The surface this binder covers on small nuclear ribonucleoprotein E from Penicillium is built from a helix near the N-terminus, several strands and their adjoining loops. It is largely hydrophobic, with polar and charged groups around its rim.

Target sequence: MAGRKTLLAPIHCIFGFLQKRIPVSVWLYEQLAFRIEGTIRGFDEFMNLVIENAVEVRLATKTEEEKRRPLGQILLKGDNVSLIQAM

Starting binder, a 76-residue minibinder: SEEEEIINLYLLLLNGFLSLKKAGVSFKKAEEIIDKAAKKAEENKKEGLKELAETLKKYGAKKEDVEAFIKAVESQ

A model of the two together, with the target as the first chain:
């Protein structure tokens, strides 16, 4: 088999390393009230993110405490994602 | 730990990639930019990532995305 010996850092390799390894918090544009927590399952060339074991985390307000709602596996449109952080 | 630092680096590279795509950079071009930044970051993490921040500005990434990226790099 012809081997490839290049150090590869294409985005797919980076994503594969992160996949199923760590929980992340995903911040969404125009959604200041909640974030999505979960693990990155994959993404495609259109920047759709598949988040496994996703949880909607509704942030606390003056009148309500933080609420967590499990979502299972969800798809997020990358255009709506402002930041992805390690938890 | 070493694993935690690698994970954080890759998340920063992913955030950079998203910022480029949102700025209208093609998938292939954004991939090339991030690949180059990753190679530089392997030699000198902060220098490579700060250079990527400048590249994000160059390609028209949103000001708020660049600022969030820089803040994340500096908190390393």
């Amino acid at each position: 088999m012809a081997g490839r010996k290049t150090l590869l850092a294409p985005i797919h390799c980076i994503f594969g390393f992160l996949q199923k390894r760590i929980p992340v918090s995903v911040w969404l544009y125009e959604q200041l009230a909640f974030r999505i927590e979960g693990t990155i399952r994959g993404f495609d060339e259109f920047m759709n993110l598949v988040i496994e074991n996703a949880v909607e985390v509704r942030l606390a307000t003056k009148t309500e405490e933080e609420k967590r709602r499990p979502l299972g596996q969800i798809l997020l449109k990358g255009d709506n994602v402002s930041l992805i952080q390690a938890m | 730990s070493e694993e935690e630092e690698i994970i954080n680096l890759y998340l920063l590279l992913l955030n950079g990639f998203l910022s480029l795509k949102k700025a209208g950079v093609s998938f292939k071009k954004a991939e090339e930019i991030i690949d180059k930044a990753a190679k530089k970051a392997e030699e000198n993490k902060k220098e490579g990532l700060k250079e990527l921040a400048e590249t994000l500005k160059k390609y028209g990434a949103k000001k708020e995305d660049v600022e969030a990226f820089i803040k994340a790099v500096e908190s390393q």

The binder lays its first helix across this surface, with further contacts from its second and fourth helices. Each round mutates the incumbent, the best design so far, and is judged against it. All structures and binding effects here are inferred by computation, and none has been observed experimentally.

Round 1 makes Y10L and D65N, and predicted binding is weaker. In the incumbent, binder Y10 lies against target I14, F17 and L18, while binder D65 hydrogen-bonds to target Y29. Leucine offers less surface and asparagine drops a charge, but the variant cannot be placed reliably, so neither explanation can be checked.

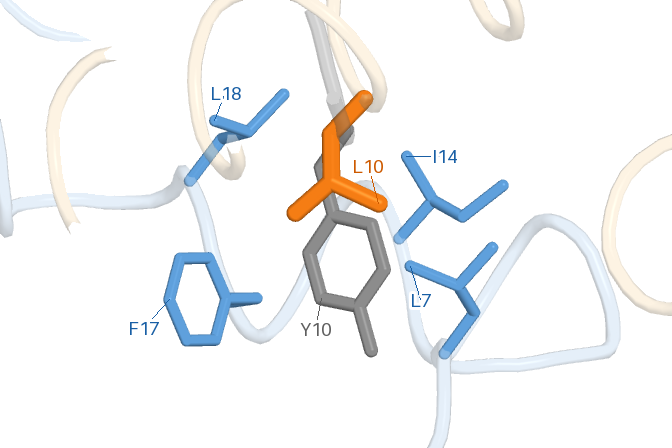
Y10L beside target I14, F17 and L18, with the old side chain gray, the new one orange and target residues blue. Dashes in these pictures mark polar contacts in a single prediction; the discussion ignores those that don't recur across predictions.

Round 2 combines E3R, L14F, N15Y and F27Y, and scores far below the incumbent. Binder E3 forms a salt bridge with target R21, which arginine would turn into repulsion. Binder N15 hydrogen-bonds to the backbone of target I84, a bond tyrosine is poorly shaped to copy. Both are plausible costs, though no dependable pose emerges.

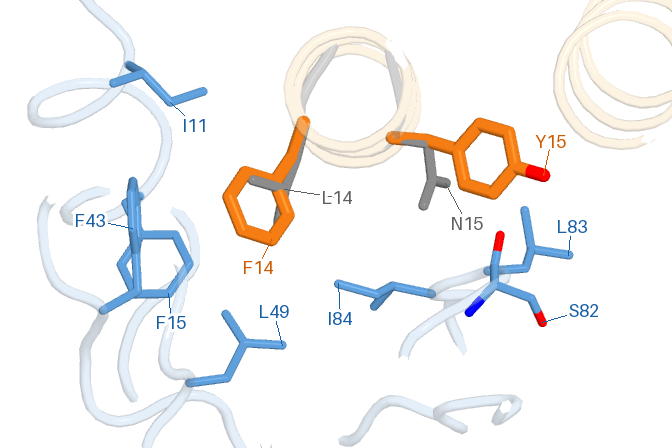
L14F and N15Y overlaid on the incumbent's pose, near target F15, F43 and I84.

In round 3, E42K and A68I are predicted to be advantageous. Position 42 has no lasting target contact as either residue. In the fourth helix, however, isoleucine reaches target L83, which alanine does not. That added hydrophobic contact is a reasonable explanation, although the charge reversal may contribute. Both mutations carry forward.

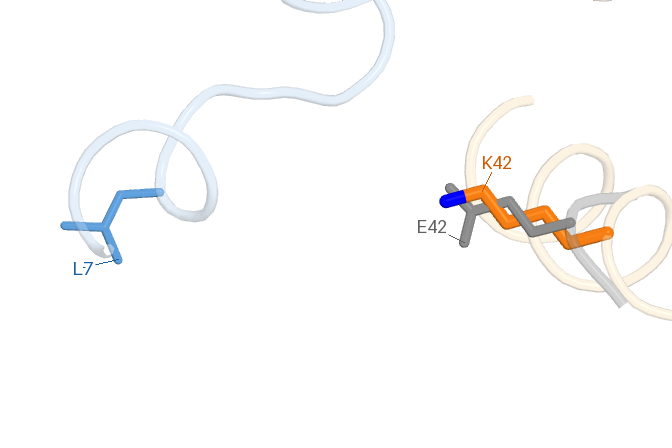
E42K, shown with target L7.

With F17H, K21P, K22R and I68L in round 4, computed binding goes down sharply, and the pose is uncertain. Binder F17 and K21 both touch target M47, and binder K22 hydrogen-bonds to target Y29 and the backbone of V81. Proline lacks the backbone NH a helix needs, so it could distort this whole stretch.

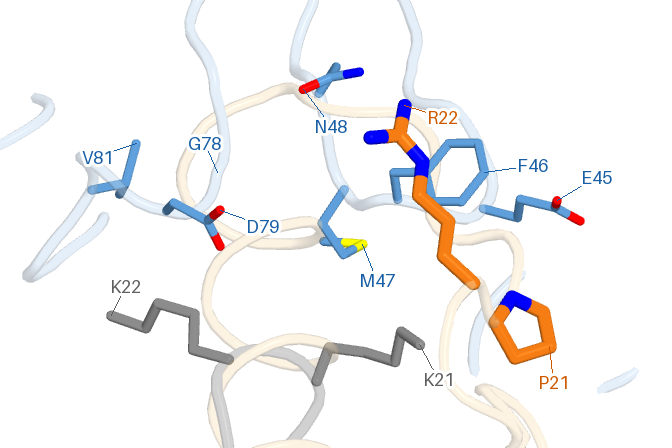
K22R and K21P overlaid on the incumbent's pose, near target M47, D79 and V81.

Round 5 tries Y10W and L14F, which are expected to hurt. Binder L14 touches target I84, and phenylalanine extends that to I11, F15, L18, F43 and M47. Meanwhile, tryptophan gives up target L18, and binder I6 loses target F17. The larger rings may displace their neighbours; a longer list of contacts does not guarantee a better fit.

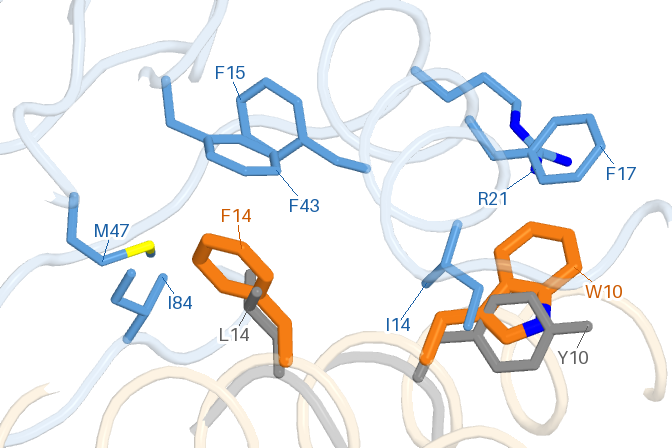
L14F and Y10W among target I14, F15, F17, F43 and I84.

Predicted binding is much weaker in round 6, after F17S, F27L, E64R and D65Q. Binder F17 covers target I11 and M47, and binder F27 meets target I11, H12, F43 and E45. Removing both rings sacrifices hydrophobic surface, while the other mutations alter two acids beside target Y29. No convincing complex is available to separate these effects.

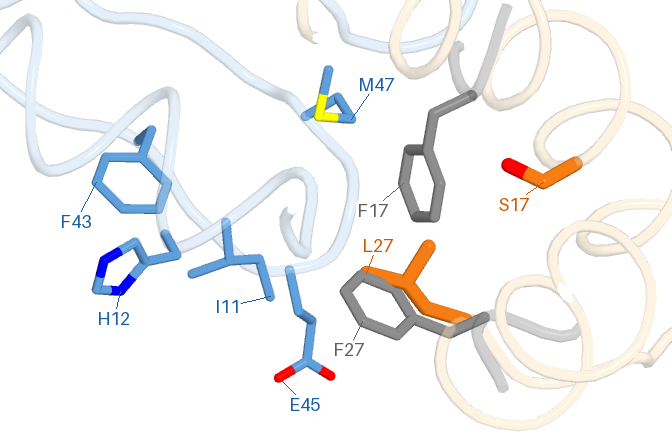
F27L and F17S near target I11, F43 and M47.

Round 7 brings N8L, Y10W, L13Y and N15M, a set predicted to be very damaging. Binder positions 10 and 13 both face target I14, so enlarging them together could crowd the target helix. Methionine also cannot reproduce the hydrogen bond from binder N15. These remain inferences, since the variant's placement is unresolved.

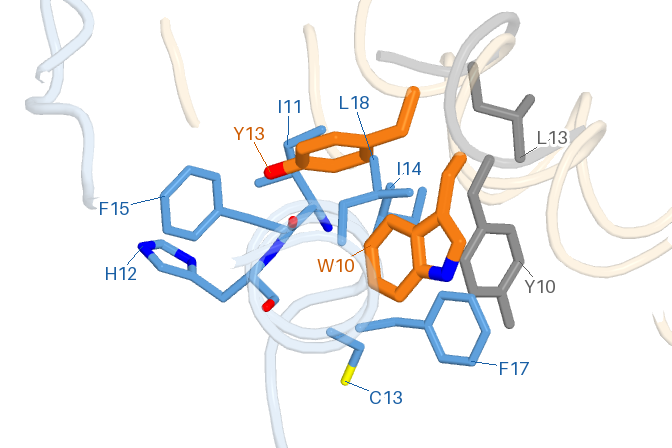
Y10W and L13Y overlaid on the incumbent's pose, near target I14, F17 and L18.

The pair L14V and K22E, in round 8, scores well below the incumbent and yields no trustworthy pose. Valine shortens the side chain reaching target I84. Glutamate replaces a hydrogen-bond donor with an acceptor facing the backbone of target V81, and sets a negative charge beside target D79.

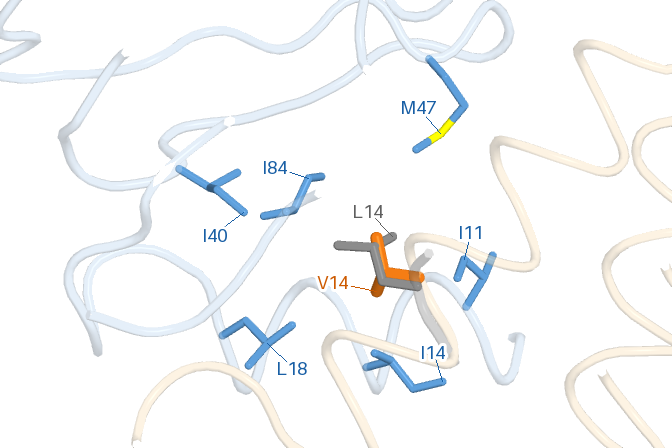
L14V overlaid on the incumbent's pose, near target I14, M47 and I84.

Round 9 introduces N15D, L18R, K22M and E31Y, and computed binding falls steeply. Binder L18 nestles against target M47, G78 and V81, an awkward place for a charge. Aspartate and methionine also remove the donors at positions 15 and 22. The model settles on no firm arrangement, and several mutations could be responsible.

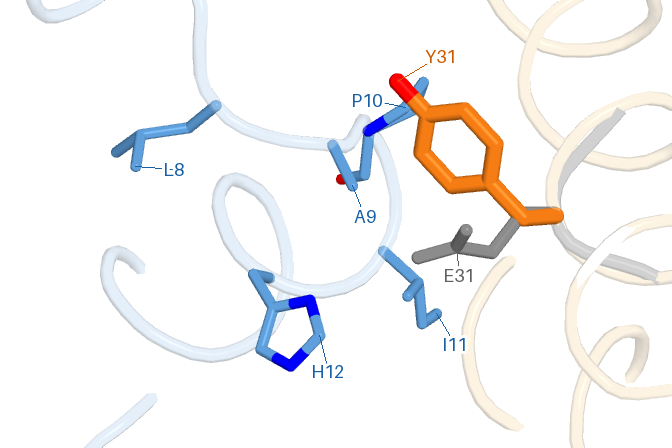
E31Y overlaid on the incumbent's pose, near target P10, I11 and H12.

For round 10, the mutations are L13F and L14F, and predicted binding is weaker. Position 13 still touches only target I14, while binder F14 spreads to target I11, F15, F43, M47 and L49. Binder E31 gains a hydrogen bond to target H12, but binder K22 loses target D79 and binder F27 loses target I11. The bulk seems to rearrange the interface without improving it.

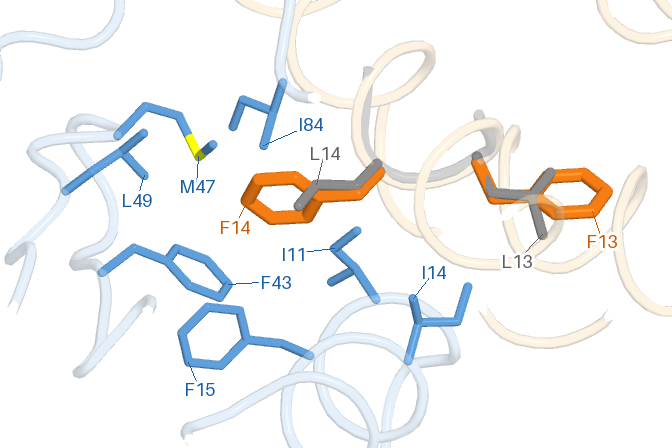
L14F and L13F near target I14, F15, F43 and I84.

Round 11 tests L11R, K21M, I34L and D65L, which are expected to hurt badly. Binder L11 sits among target L18, I22, Q85 and A86, where arginine would bring a charge into mostly nonpolar surroundings. Leucine at 65 cannot hydrogen-bond to target Y29. How the variant would dock is unclear.

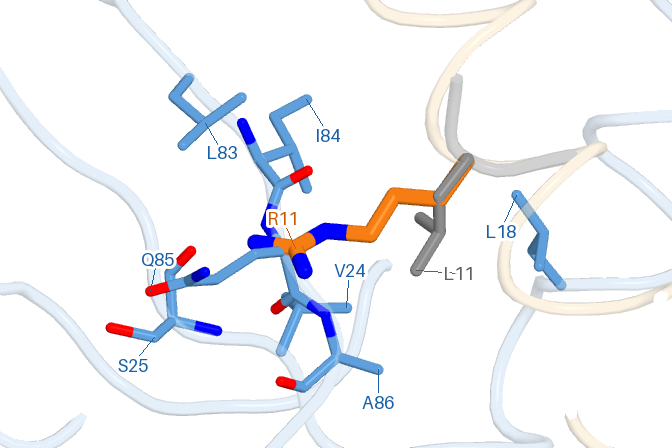
L11R overlaid on the incumbent's pose, near target L18, Q85 and A86.

I7Y, L13F, F17Y and E64D make up round 12 and score far below the incumbent. Binder I7 fits against target F17 and I22, and tyrosine may be too large there. At binder position 17, the added hydroxyl could face nonpolar target I11 and M47. No reliable structure confirms either idea.

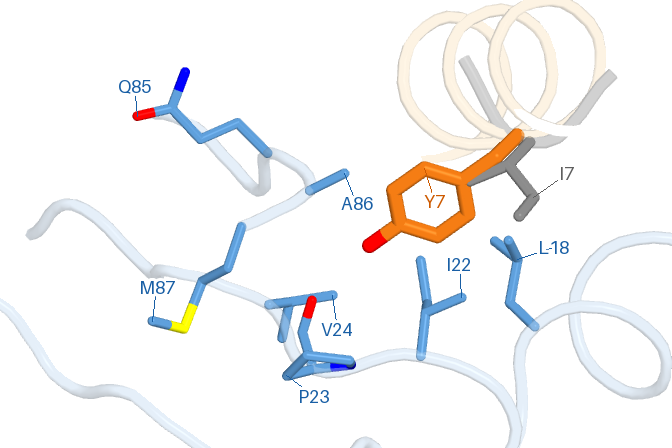
I7Y overlaid on the incumbent's pose, near target L18, I22 and V24.

In round 13, Y10R, K22R, F27Y and K62I send computed binding far down, leaving the pose in doubt. Arginine at 10 puts a charge against the hydrophobic face of the target helix. At 22 it keeps the charge, but its broad tip may not fit between target Y29 and V81 as lysine does.

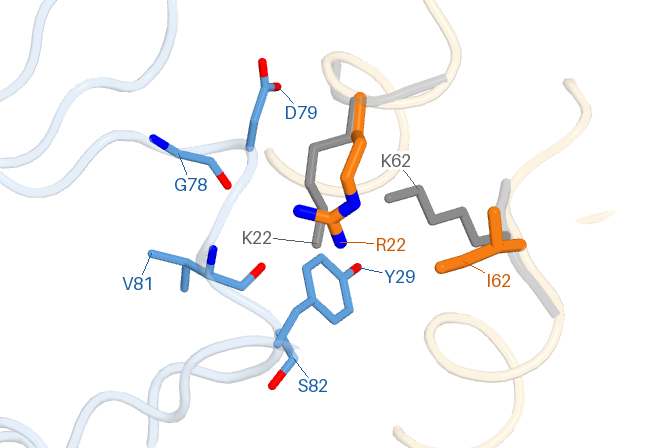
K22R and K62I overlaid on the incumbent's pose, near target Y29, D79 and V81.

Round 14 makes Y10A, L11V, F17M and K29E, and predicted binding is stronger. Alanine only grazes target I14 and L18, valine leaves target L18 and I22 while gaining I84, and methionine keeps target I11 and M47. Binder position 29 stays clear of the target. Binder L14, L18 and K21 gain target F43, I84 and F46, respectively, although some other contacts disappear. Slimmer side chains may let the helix settle better, but no single mutation can claim the credit. All four are kept.

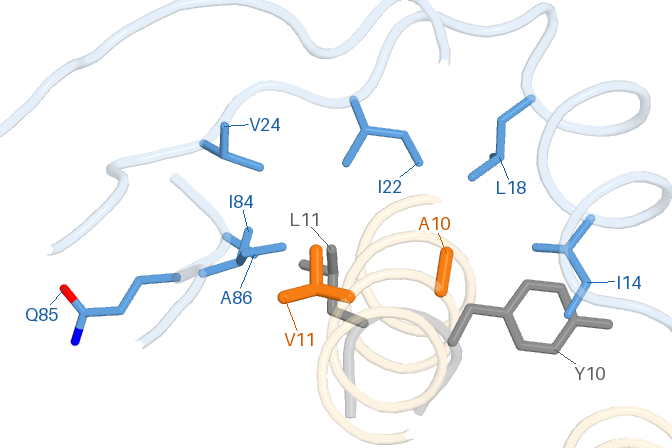
L11V and Y10A near target I14, L18, I84 and A86.

L13K with E31Q, in round 15, is predicted to be severely damaging, and no clear binding mode remains. Binder E31 only brushes target H12, whereas binder L13 rests against target I14. Charging that hydrophobic contact is the likelier cost, though it is not tested alone.

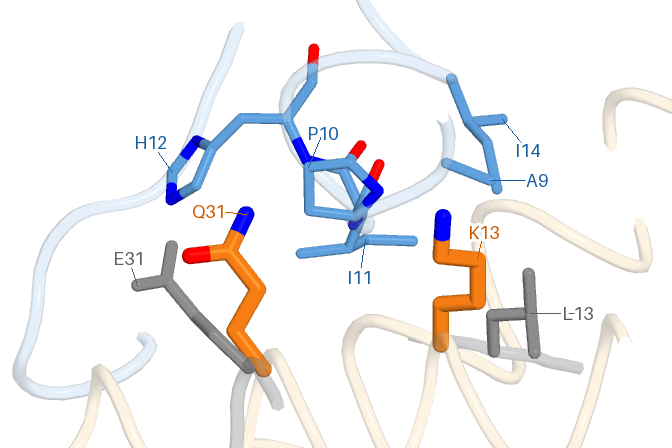
E31Q and L13K overlaid on the incumbent's pose, near target H12 and I14.

Round 16 pairs L14F with D65E, and the pair is predicted to be tolerated, scoring about level with the incumbent. Phenylalanine keeps target F15, F43 and I84 and adds L18, I40, M47 and L49. Binder N15 and L18 lose packing against target I84, perhaps offsetting that gain. Position 65 stays in marginal contact with target Y29. The incumbent stands.

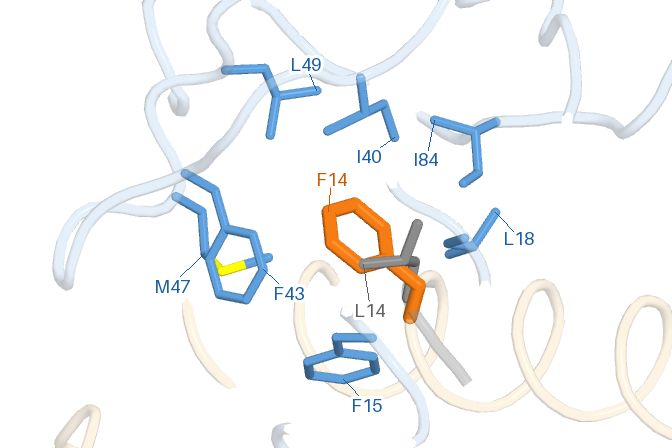
L14F among target F15, I40, F43, L49 and I84.

After N15E, D35N, A38S and K62M in round 17, predicted binding is far weaker. Glutamate lengthens the side chain at 15 and removes its donor, threatening the bond to the backbone of target I84. Serine adds polarity where binder A38 meets target I14. The other two positions make only glancing contacts, and the variant's own pose is unreliable.

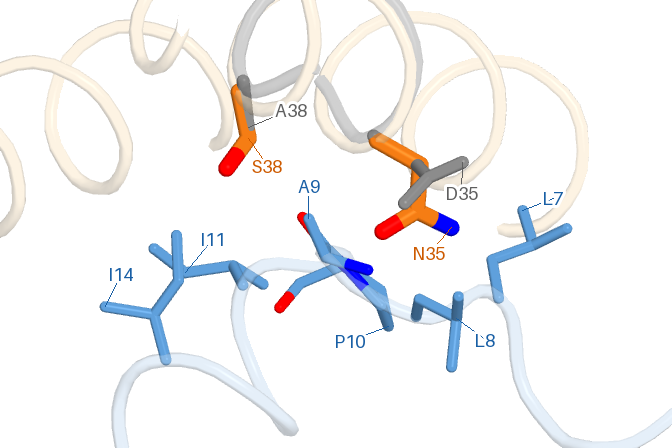
D35N and A38S overlaid on the incumbent's pose, near target P10 and I14.

Round 18 applies N15Y, F27N, D35T and A38V, and computed binding drops heavily. Binder N15 is again replaced, and asparagine at 27 removes a ring lying along target F43, D44 and E45. With no credible pose, the loss cannot be divided among the four.

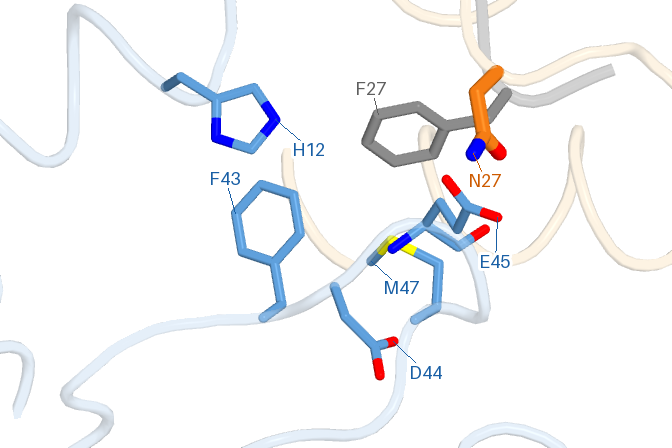
F27N overlaid on the incumbent's pose, near target F43, D44 and E45.

In round 19, I6E and K21V score far above the incumbent. Glutamate leaves target F17 and only skims target K20, while binder I7, A10 and V11 all gain contact with target F17. Valine keeps target F46 and M47 but gives up lysine's salt bridge to target D79. A compact nonpolar side chain may suit that patch, and the helix may seat better around target F17, though the two effects cannot be separated. Both mutations are retained.

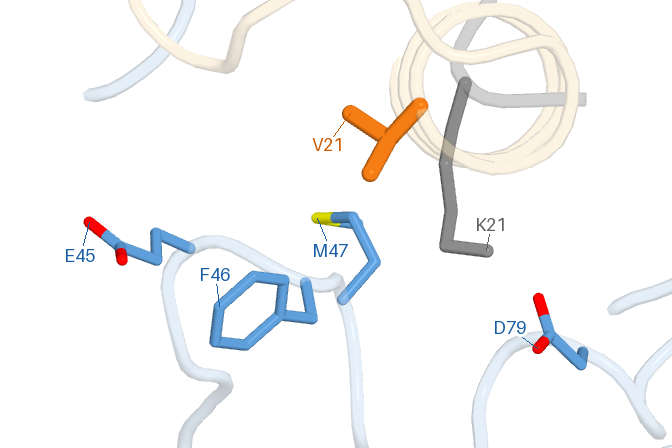
K21V beside target F46, M47 and D79.

This design is the best overall, with a confidently modelled interface and predicted binding far stronger than at the start. It carries I6E, Y10A, L11V, F17M, K21V, K29E, E42K and A68I.

Final binder: SEEEEEINLAVLLLNGMLSLVKAGVSFKEAEEIIDKAAKKAKENKKEGLKELAETLKKYGAKKEDVEIFIKAVESQ

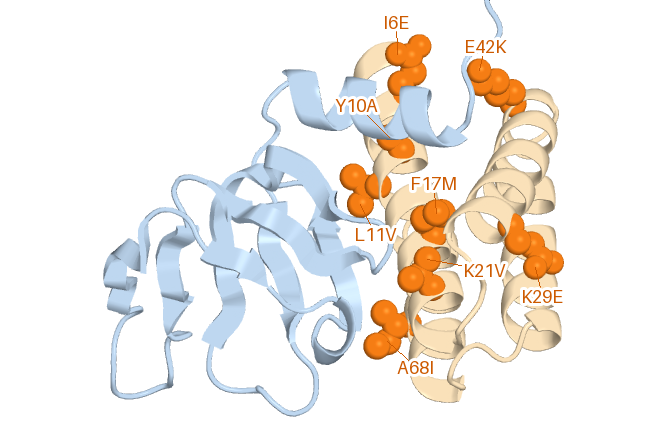
The final complex, with the target pale blue, the binder pale orange and side chains that differ from the start as orange spheres.

The predictions favor a first helix with a face of small and medium nonpolar side chains. Binder I7, A10 and V11 gather around target F17, binder L13 and L14 cover target I14, with L14 also reaching F43 and I84, and binder M17, L18 and V21 enclose target M47. Beyond that helix, they favor a ring at binder 27 beside target F43 and an aliphatic residue at binder 68 against target L83.

They also favor keeping two polar anchors: binder N15, bonded to the backbone of target I84, and binder K22, bonded to target Y29 and the backbone of V81. Every variant replacing either scores much lower, though always with other mutations present. At the rim, acids at binder 3 and 65 pair with target K20 and Y29. The changes to avoid, on this evidence, are charges at binder 10, 11, 13 and 18, proline within the first helix, and extra aromatic bulk along its face, which can add contacts without strengthening predicted binding.